Side-chain swaps in an antibody Fv against a Piscibacillus winged helix-turn-helix protein

The antibody covered a largely helical face of a winged helix-turn-helix protein from Piscibacillus, where exposed hydrophobic side chains lay among polar and basic ones around a connecting loop. All structures and binding outcomes described here were predicted by a model, not measured.

Target sequence: MPCGKNQTTLSPSQIQLFLAVINQHKTFNDIRLGVNLPVFKVRSALRELQQADYIQIKDDDYYLTEKGRHSLSN

Starting antibody: VH: EVKLVESGGGLVQPGGSLRLSCATSGFTFSNYFMAWVRQPPGKALEWLAFISSSNNFDTTDYSASVKGRFTISRDNSQSILYLQMNTLRAEDSATYYCARQEQGSNYFVYWGQGTLVTVSA VL: QVLMTQTPLSLPVSLGDQASISCRSSQSLESDYDLNDLEWYLQKPGQSPKLLIYKVSNRFSGVPDRFSGSGSGTDFTLKISRVEAEDLGVYYCFQGGYDPPTFGGGTKLEIK

A model of the two together, with the target as the first chain:
Amino acid sequence: MPCGKNQTTLSPSQIQLFLAVINQHKTFNDIRLGVNLPVFKVRSALRELQQADYIQIKDDDYYLTEKGRHSLSN
Amino acid sequence: EVKLVESGGGLVQPGGSLRLSCATSGFTFSNYFMAWVRQPPGKALEWLAFISSSNNFDTTDYSASVKGRFTISRDNSQSILYLQMNTLRAEDSATYYCARQEQGSNYFVYWGQGTLVTVSA
Amino acid sequence: QVLMTQTPLSLPVSLGDQASISCRSSQSLESDYDLNDLEWYLQKPGQSPKLLIYKVSNRFSGVPDRFSGSGSGTDFTLKISRVEAEDLGVYYCFQGGYDPPTFGGGTKLEIK
């Protein structure tokens, strides 16, 4: 049942971590500090989340999409 | 005193499996991100895999060369890092190092001495 | 994947010479949030790597001041003002800003 896995390499718990932080913070640096992961992993995770339509980037800031908001459990 | 000691290397046939261990001491293991880096004989270093801490849900990452074949994991109660290597190939022959990623950084200060893996028919 | 190209591959020196090692990245290592995640490591024969320089130009604790790093963007340099026998080995640059993190191909500093 790993259909969602082919869209991202993140587990459901990891996706929730990122979405919760992006719900509170807009910039790459604030998101990086909030998730507390290495820069290379934050960069690739955000790209995966964007490609899977959980987030969008506008004027260098990060926002949840409607899919992202509906996926966030808290 | 921070110590990292790899073990589990050896001679294995192509298609085989090995599990490497990295025994750690001298620091609160569960608070640190860990990585595996390898070096084929006479060749450059290659970053392989990363695992975060439990506060980050043991988030992992892999180089393309090993994704799907290797699995990084950790046992925080025993302070041991692991690398499960499946479907081994000749090009996986290398010395394998574990390394501690320094907090707030992307770099490594503490490395083990390495364990040699030789994959040959 | 970001390619890290080191030149020269081999750098023969006499003890006391100045040495200069180049590392070029296939993508800029500058970013709006942090600049130039570029490290230098030395691996002496039979040993594991040791951190020399982090974030381009910061000497790690215990590293002699004859080592200096510089550069930005895609072009980075490690200089050794007077080579000593303990400096011989293979030097690697490393970037951790892009996934996957990558090392350069190495530069072997050896006696002429």

Numbering is sequential along each chain. Antibody residues are marked VH or VL, and unmarked residues belong to the target. Each candidate was built from and compared with the template, the best design up to that point.

1. VL G96S and VL Y98S replaced a glycine that shared a backbone hydrogen bond with Phe40 and a tyrosine that rested against Arg43. Predicted affinity was far lower. The antibody could not be placed reliably on the target, so no contacts were available to explain the loss.

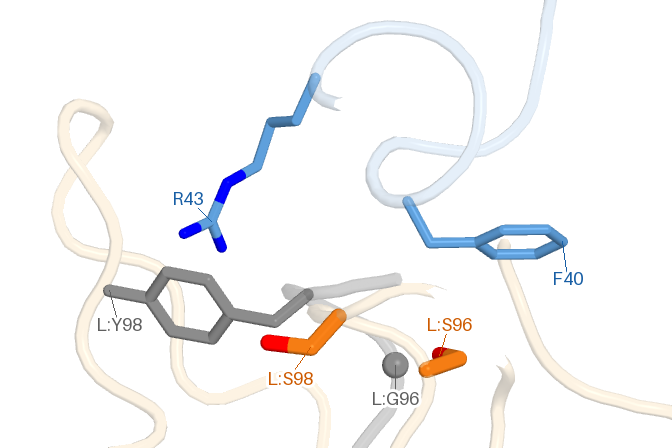
VL G96S and VL Y98S are shown near Phe40 and Arg43, with old side chains gray, new ones orange and target residues blue. These views use one predicted model apiece and draw its polar contacts as dashes; the text follows the consensus of the predictions, so the two can differ.

2. VH F50P removed a ring lying against Pro38 and Phe40, while VL G96T replaced the glycine bonded to the Phe40 backbone. The pair was predicted to destabilize the complex severely. No dependable binding geometry emerged; lost aromatic packing or a distorted loop could have been responsible.

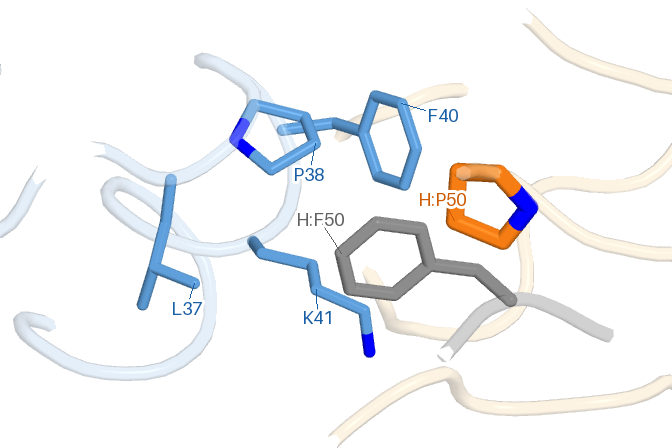
VH F50P is shown with Leu37, Pro38, Phe40 and Lys41.

3. VH F57W enlarged a residue touching Ser13, Gln14 and Leu17, and VL Y33F took the hydroxyl from a ring contacting Phe28, Asn29 and Val39. Predicted binding was reduced. The antibody shifted, bringing the tryptophan against Gln14, Leu17, Phe18 and Leu37, and the phenylalanine against Leu46, Arg47, Ile57 and Tyr62. The hydroxyl may have helped position CDR-L1, although neither swap was isolated.

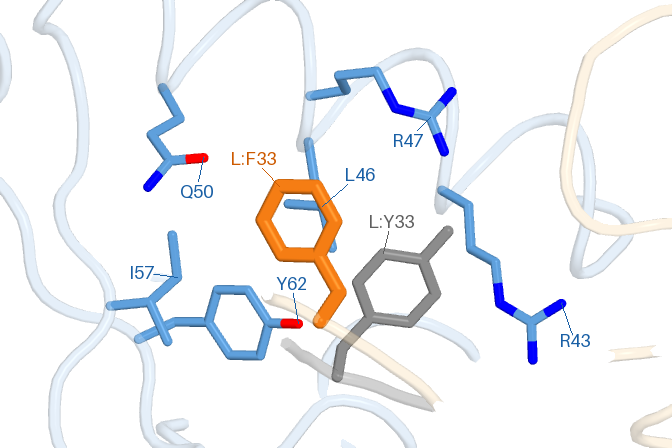
VL Y33F is shown near Leu46, Arg47, Ile57 and Tyr62, with the old antibody overlaid on the new pose.

4. VH F33N replaced a ring spanning Asn36, Leu37 and Pro38, and VL G97T added a side chain where the backbone bonded to Arg43. Predicted affinity rose, and this candidate became the template. VH Asn33 hydrogen-bonded to the Asn36 backbone, while VL Thr97 kept the Arg43 bond and added packing there. VH Asp61 also gained a salt bridge with Lys41. A polar partner plausibly suited the exposed loop backbone, but either swap could have supplied the gain.

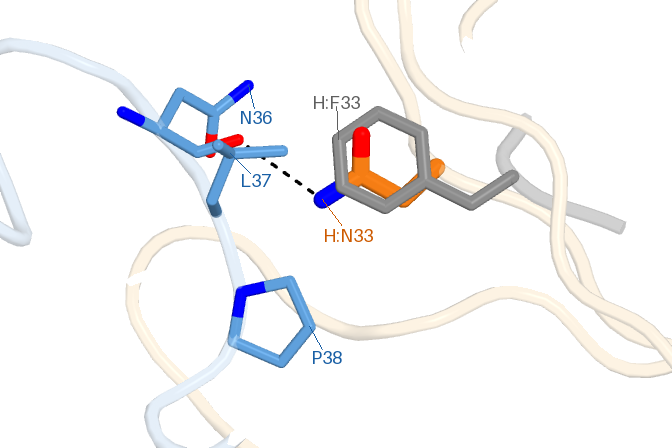
VH F33N is shown beside Asn36, Leu37 and Pro38.

5. VH N33F exchanged the asparagine bonded to Asn36 for the original ring, and VH F57D put a charge in place of packing against Ser13, Gln14 and Leu17. Predicted affinity fell sharply. In a shifted pose, VH Phe33 recovered its former contacts, but VH Asp57 found no lasting partner. A carboxylate was probably a poor cover for hydrophobic Leu17, and the reversion may have added to the cost.

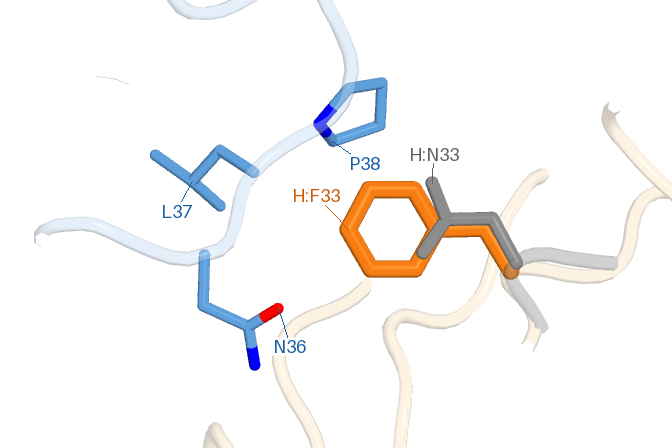
VH N33F is shown with Asn36, Leu37 and Pro38, with the old antibody superimposed on the new pose.

6. VH N106E altered a residue that touched Pro38 and Val39 and bonded to the latter's backbone; VL L35P replaced a leucine against Phe28. The combination was predicted to be harmful. The glutamate preserved the old contacts and added a salt bridge to Arg32, but the proline left Phe28, and VL Tyr33 lost a hydrogen bond to Tyr62. Disturbing CDR-L1 may have outweighed the new charge pair.

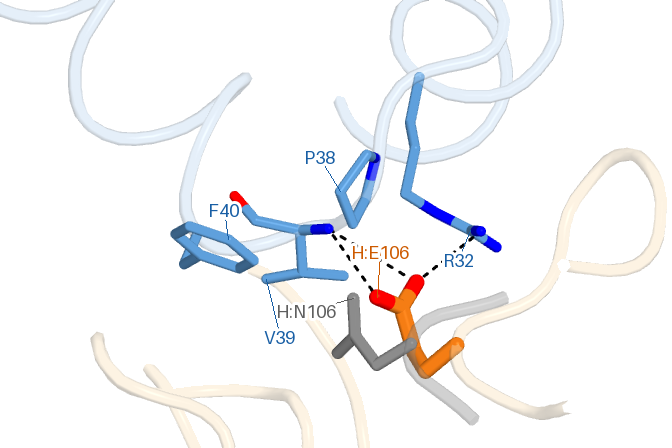
VH N106E is shown with Arg32, Pro38, Val39 and Phe40.

7. VH F57W enlarged the ring over Ser13, Gln14 and Leu17, while VL Y98T shortened a residue that only grazed Phe40 and Arg43. Predicted binding was essentially unchanged, and the template was retained. The tryptophan still covered Ser13 and Leu17, and the threonine hydrogen-bonded to Arg43. This apparent tolerance of tryptophan made VL Y33F the likelier cause of the loss in candidate 3.

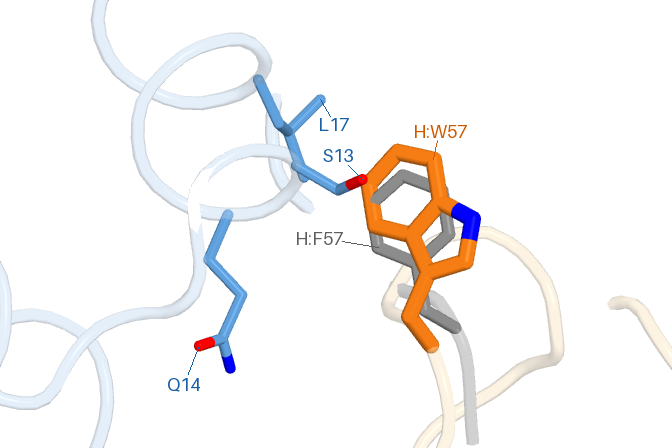
VH F57W is shown beside Ser13, Gln14 and Leu17.

8. VH G104S changed a glycine whose backbone bonded to Arg32, and VL T97P replaced a threonine that both touched and bonded to Arg43. Predicted binding was improved, and both swaps entered the template. The serine kept the Arg32 bond, lay against Leu33 and hydrogen-bonded to Asn36 and the Leu33 backbone. The proline met Val39 and preserved the Arg43 bond, although VL Gly96 lost its bond to Phe40. The added polar contacts, stiffer loops or both probably accounted for the gain.

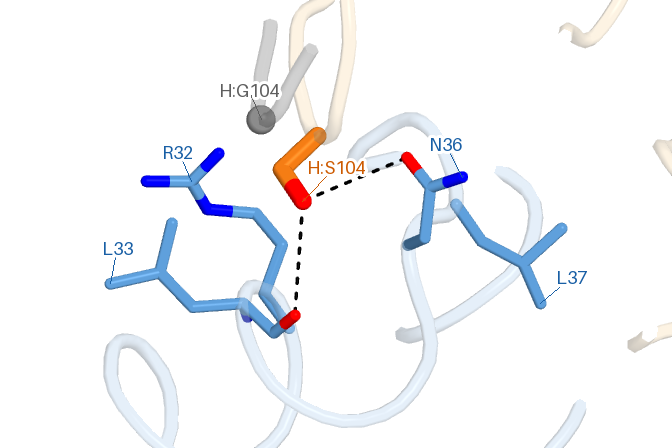
VH G104S is shown with Arg32, Leu33, Asn36 and Leu37.

9. VH F50L replaced the ring now against Pro38 and Lys41, and VH S105G trimmed a serine in marginal contact with Arg32 and Pro38. Predicted affinity was much lower. The leucine reached only Pro38, while VH Gln103 lost its bond to Asn36 and VH Ser104 lost its hold on Leu33. A flexible glycine may have loosened these neighbouring CDR-H3 residues.

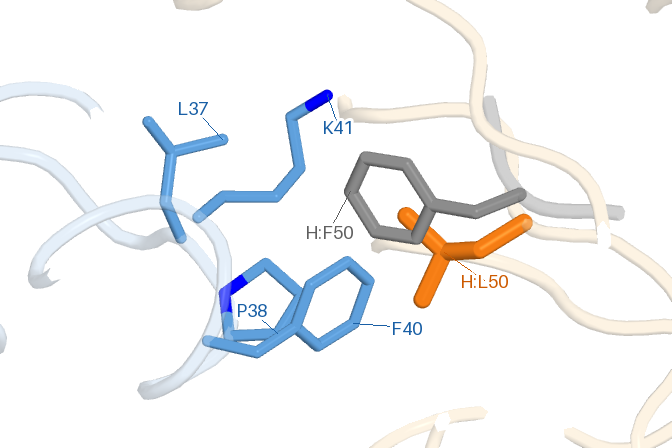
VH F50L is shown near Leu37, Pro38, Phe40 and Lys41.

10. VH E102W changed a residue with no persistent target contact, and VL P97T removed the proline touching Val39 and bonded to Arg43. Together they were predicted to destabilize the complex. The tryptophan found no partner, the threonine only brushed the target, and CDR-H3 lost bonds to Asn36 and Leu33. The proline may have steadied its loop, or the bulky tryptophan may have disturbed CDR-H3.

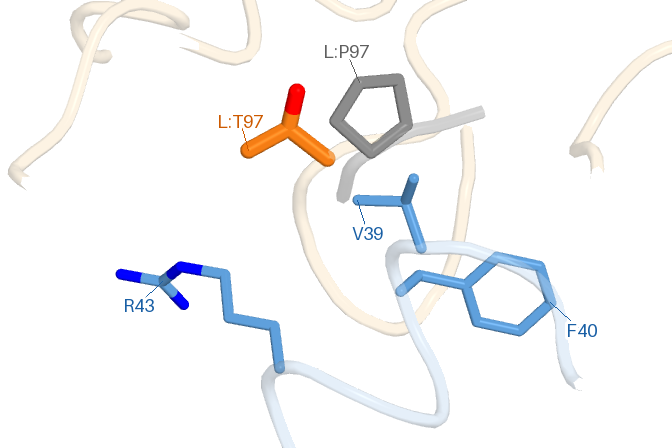
VL P97T is shown with Val39, Phe40 and Arg43.

11. VH Q103W replaced a glutamine hydrogen-bonded to Asn36, and VL D99Y an aspartate lying against Phe40. The swaps were predicted to be harmless but were not carried forward. The new rings rested against those same partners, while VH Ser104 lost a bond to Asn36 and gained one to the Arg32 backbone. Gains and losses seemed to cancel.

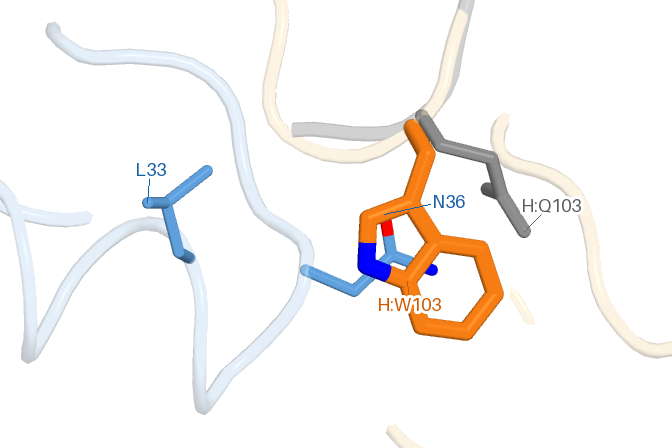
VH Q103W is shown beside Leu33 and Asn36.

12. VH N55F and VL G96M enlarged residues that lightly touched Leu17 and Phe40, respectively. Predicted affinity fell. The phenylalanine covered Leu17 and Val35, and the methionine lay against Phe40 with the backbone bond restored. However, VH Gln103 lost its bond to Asn36 and VH Ser104 released Leu33, suggesting that the extra bulk compromised the fit of CDR-H3.

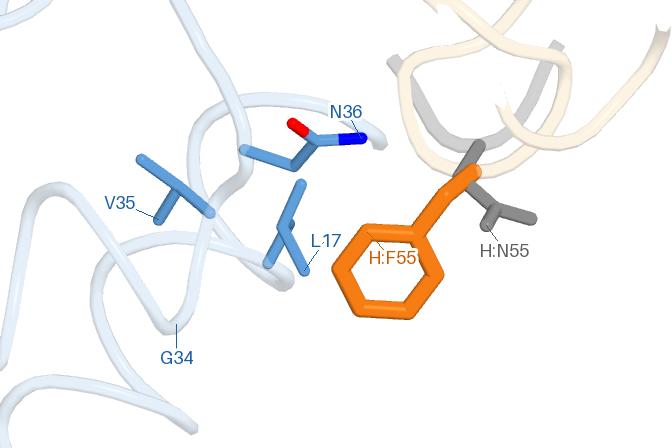
VH N55F is shown with Leu17, Gly34, Val35 and Asn36.

13. VH N33G removed the side chain bonded to the Asn36 backbone, and VH F50N put an amide in place of the ring against Pro38 and Lys41. Predicted binding was greatly reduced. The glycine made no stable contact, and the asparagine only skimmed Pro38 and Phe40. Giving up both a polar anchor and hydrophobic cover around the same loop was the likely cause.

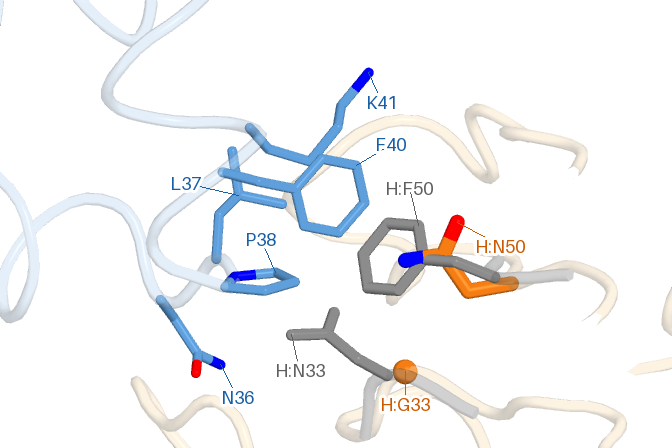
VH N33G and VH F50N are shown with Asn36, Leu37, Pro38, Phe40 and Lys41.

14. VL Y33D replaced a tyrosine that touched Phe28 and Tyr62 and hydrogen-bonded to the latter; VL G96T enlarged the glycine at the edge of Phe40. This candidate had lower predicted affinity. The aspartate bonded to the Asn29 backbone, the threonine made little contact, and VH Ser104 lost bonds to Leu33 and Asn36. The new bond probably could not compensate for these losses and the missing aromatic packing.

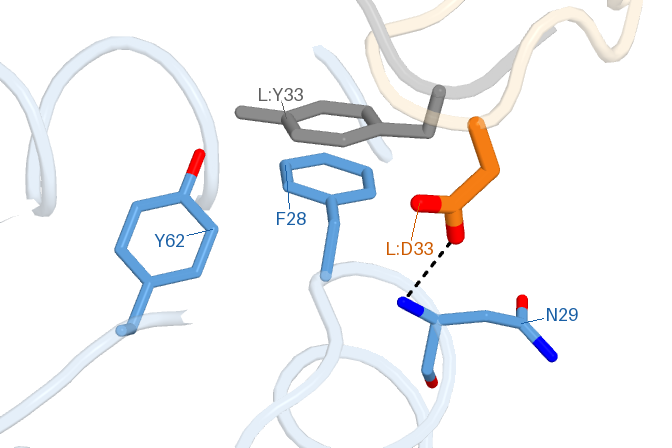
VL Y33D is shown near Phe28, Asn29 and Tyr62.

15. VH N55D placed a charge at a position grazing Leu17, and VH F57I replaced the ring across Ser13, Gln14 and Leu17. The pair was predicted to be harmful. The aspartate had no consistent partner and the isoleucine reached only Ser13, suggesting that a shorter, branched side chain could not span this helix surface.

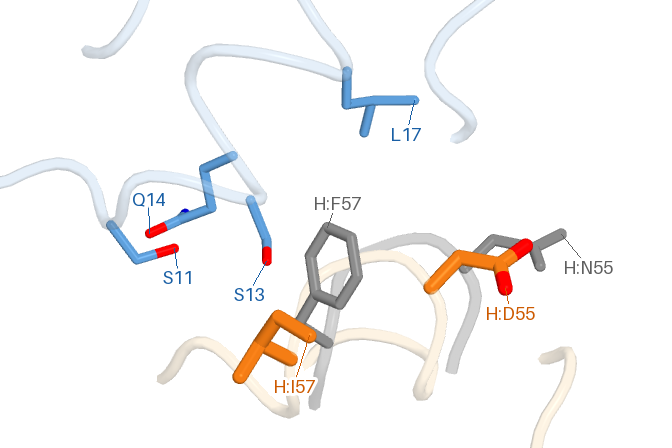
VH N55D and VH F57I are shown with Ser11, Ser13, Gln14 and Leu17.

16. VH S105G trimmed the serine bordering Arg32 and Pro38, while VL Y33R replaced the tyrosine against Phe28 and Tyr62. Predicted binding was reduced. The arginine formed a salt bridge with Asp60, perhaps an inadequate substitute for aromatic contact. As in candidate 9, CDR-H3 lost contacts with Leu33 and Asn36, consistent with a supporting role for VH Ser105.

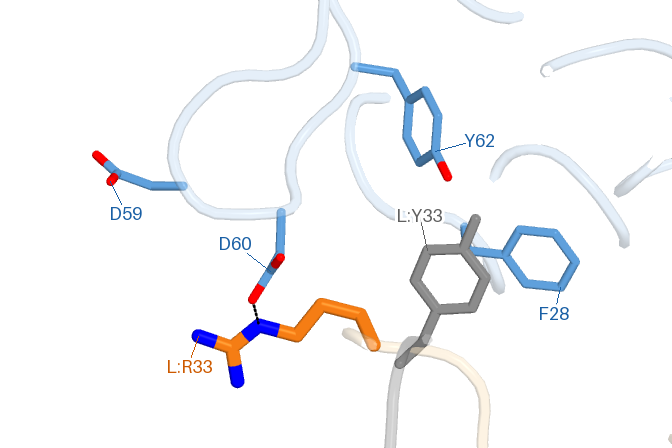
VL Y33R is shown with Phe28, Asp59, Asp60 and Tyr62.

17. VH Q101E charged a residue resting on Pro38, and VL Y33G removed the ring contacting Phe28 and Tyr62. These swaps were predicted to destabilize the complex. The glutamate still touched Pro38, but the glycine no longer engaged the target. VL Asp32 gained Phe28 contact and a salt bridge to Arg43, apparently too little to offset the missing ring or the added charge.

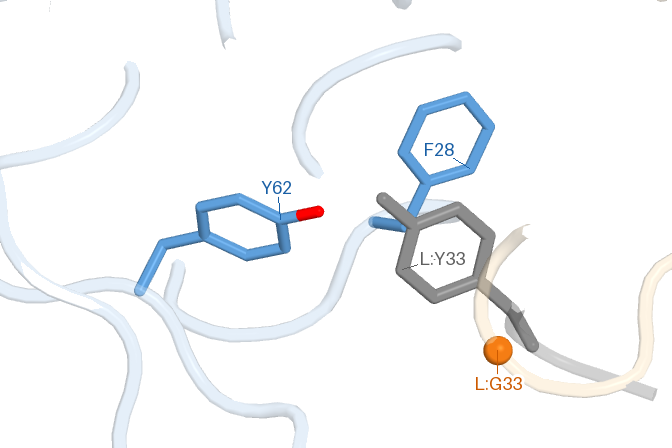
VL Y33G is shown beside Phe28 and Tyr62.

18. VH F50L replaced the ring against Pro38 and Lys41, and VH S53T added a methyl group at the fringe of Asn36. Predicted affinity stayed about level, and the template was kept. The leucine lay against Pro38 and Phe40, the threonine remained peripheral, and VH Thr59 and VH Asp61 gained contacts with Lys41. An aliphatic side chain thus seemed adequate, implicating VH S105G, alone or in combination, in the loss in candidate 9.

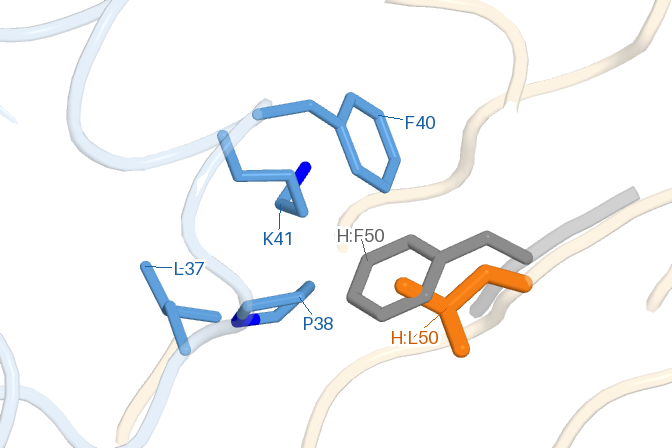
VH F50L is shown with Leu37, Pro38, Phe40 and Lys41.

The best design overall was candidate 8, which differed from the start by VH F33N, VH G104S and VL G97P. Its predicted affinity was far higher than that of the starting antibody, and its interface was modelled with confidence.

Final antibody: VH: EVKLVESGGGLVQPGGSLRLSCATSGFTFSNYNMAWVRQPPGKALEWLAFISSSNNFDTTDYSASVKGRFTISRDNSQSILYLQMNTLRAEDSATYYCARQEQSSNYFVYWGQGTLVTVSA VL: QVLMTQTPLSLPVSLGDQASISCRSSQSLESDYDLNDLEWYLQKPGQSPKLLIYKVSNRFSGVPDRFSGSGSGTDFTLKISRVEAEDLGVYYCFQGPYDPPTFGGGTKLEIK

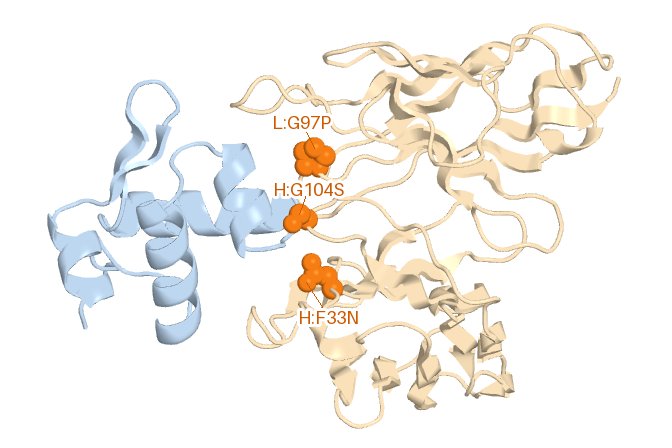
The whole final complex is shown with the target pale blue, the antibody pale orange and side chains that differ from the start as orange spheres.

The predictions favored a binder that met the stretch from Arg32 to Val39 with compact hydrogen-bonding side chains, namely VH Asn33, VH Asn56, VH Ser104 and VH Asn106, all of which reached the target backbone. Beside these, VH Trp47 and VL Pro101 covered Phe40, VL Pro97 met Val39, and VH Asp61 paired with Lys41. The preferred packing residues were phenylalanine or leucine at VH 50 over Pro38, an aromatic ring at VH 57 over Leu17, and tyrosine at VL 33 against Phe28 and Tyr62.

Because swaps came in pairs, these individual preferences remained inferences. With that caution, the predictions argued against trading the VH 57 or VL 33 rings for charges, placing proline or asparagine at VH 50, enlarging VL Gly96, or putting glycine at VH 105. New salt bridges and extra packing brought no predicted benefit when they coincided with a looser CDR-H3 hold on Leu33 and Asn36, or with lost CDR-L1 contacts at Phe28 and Tyr62.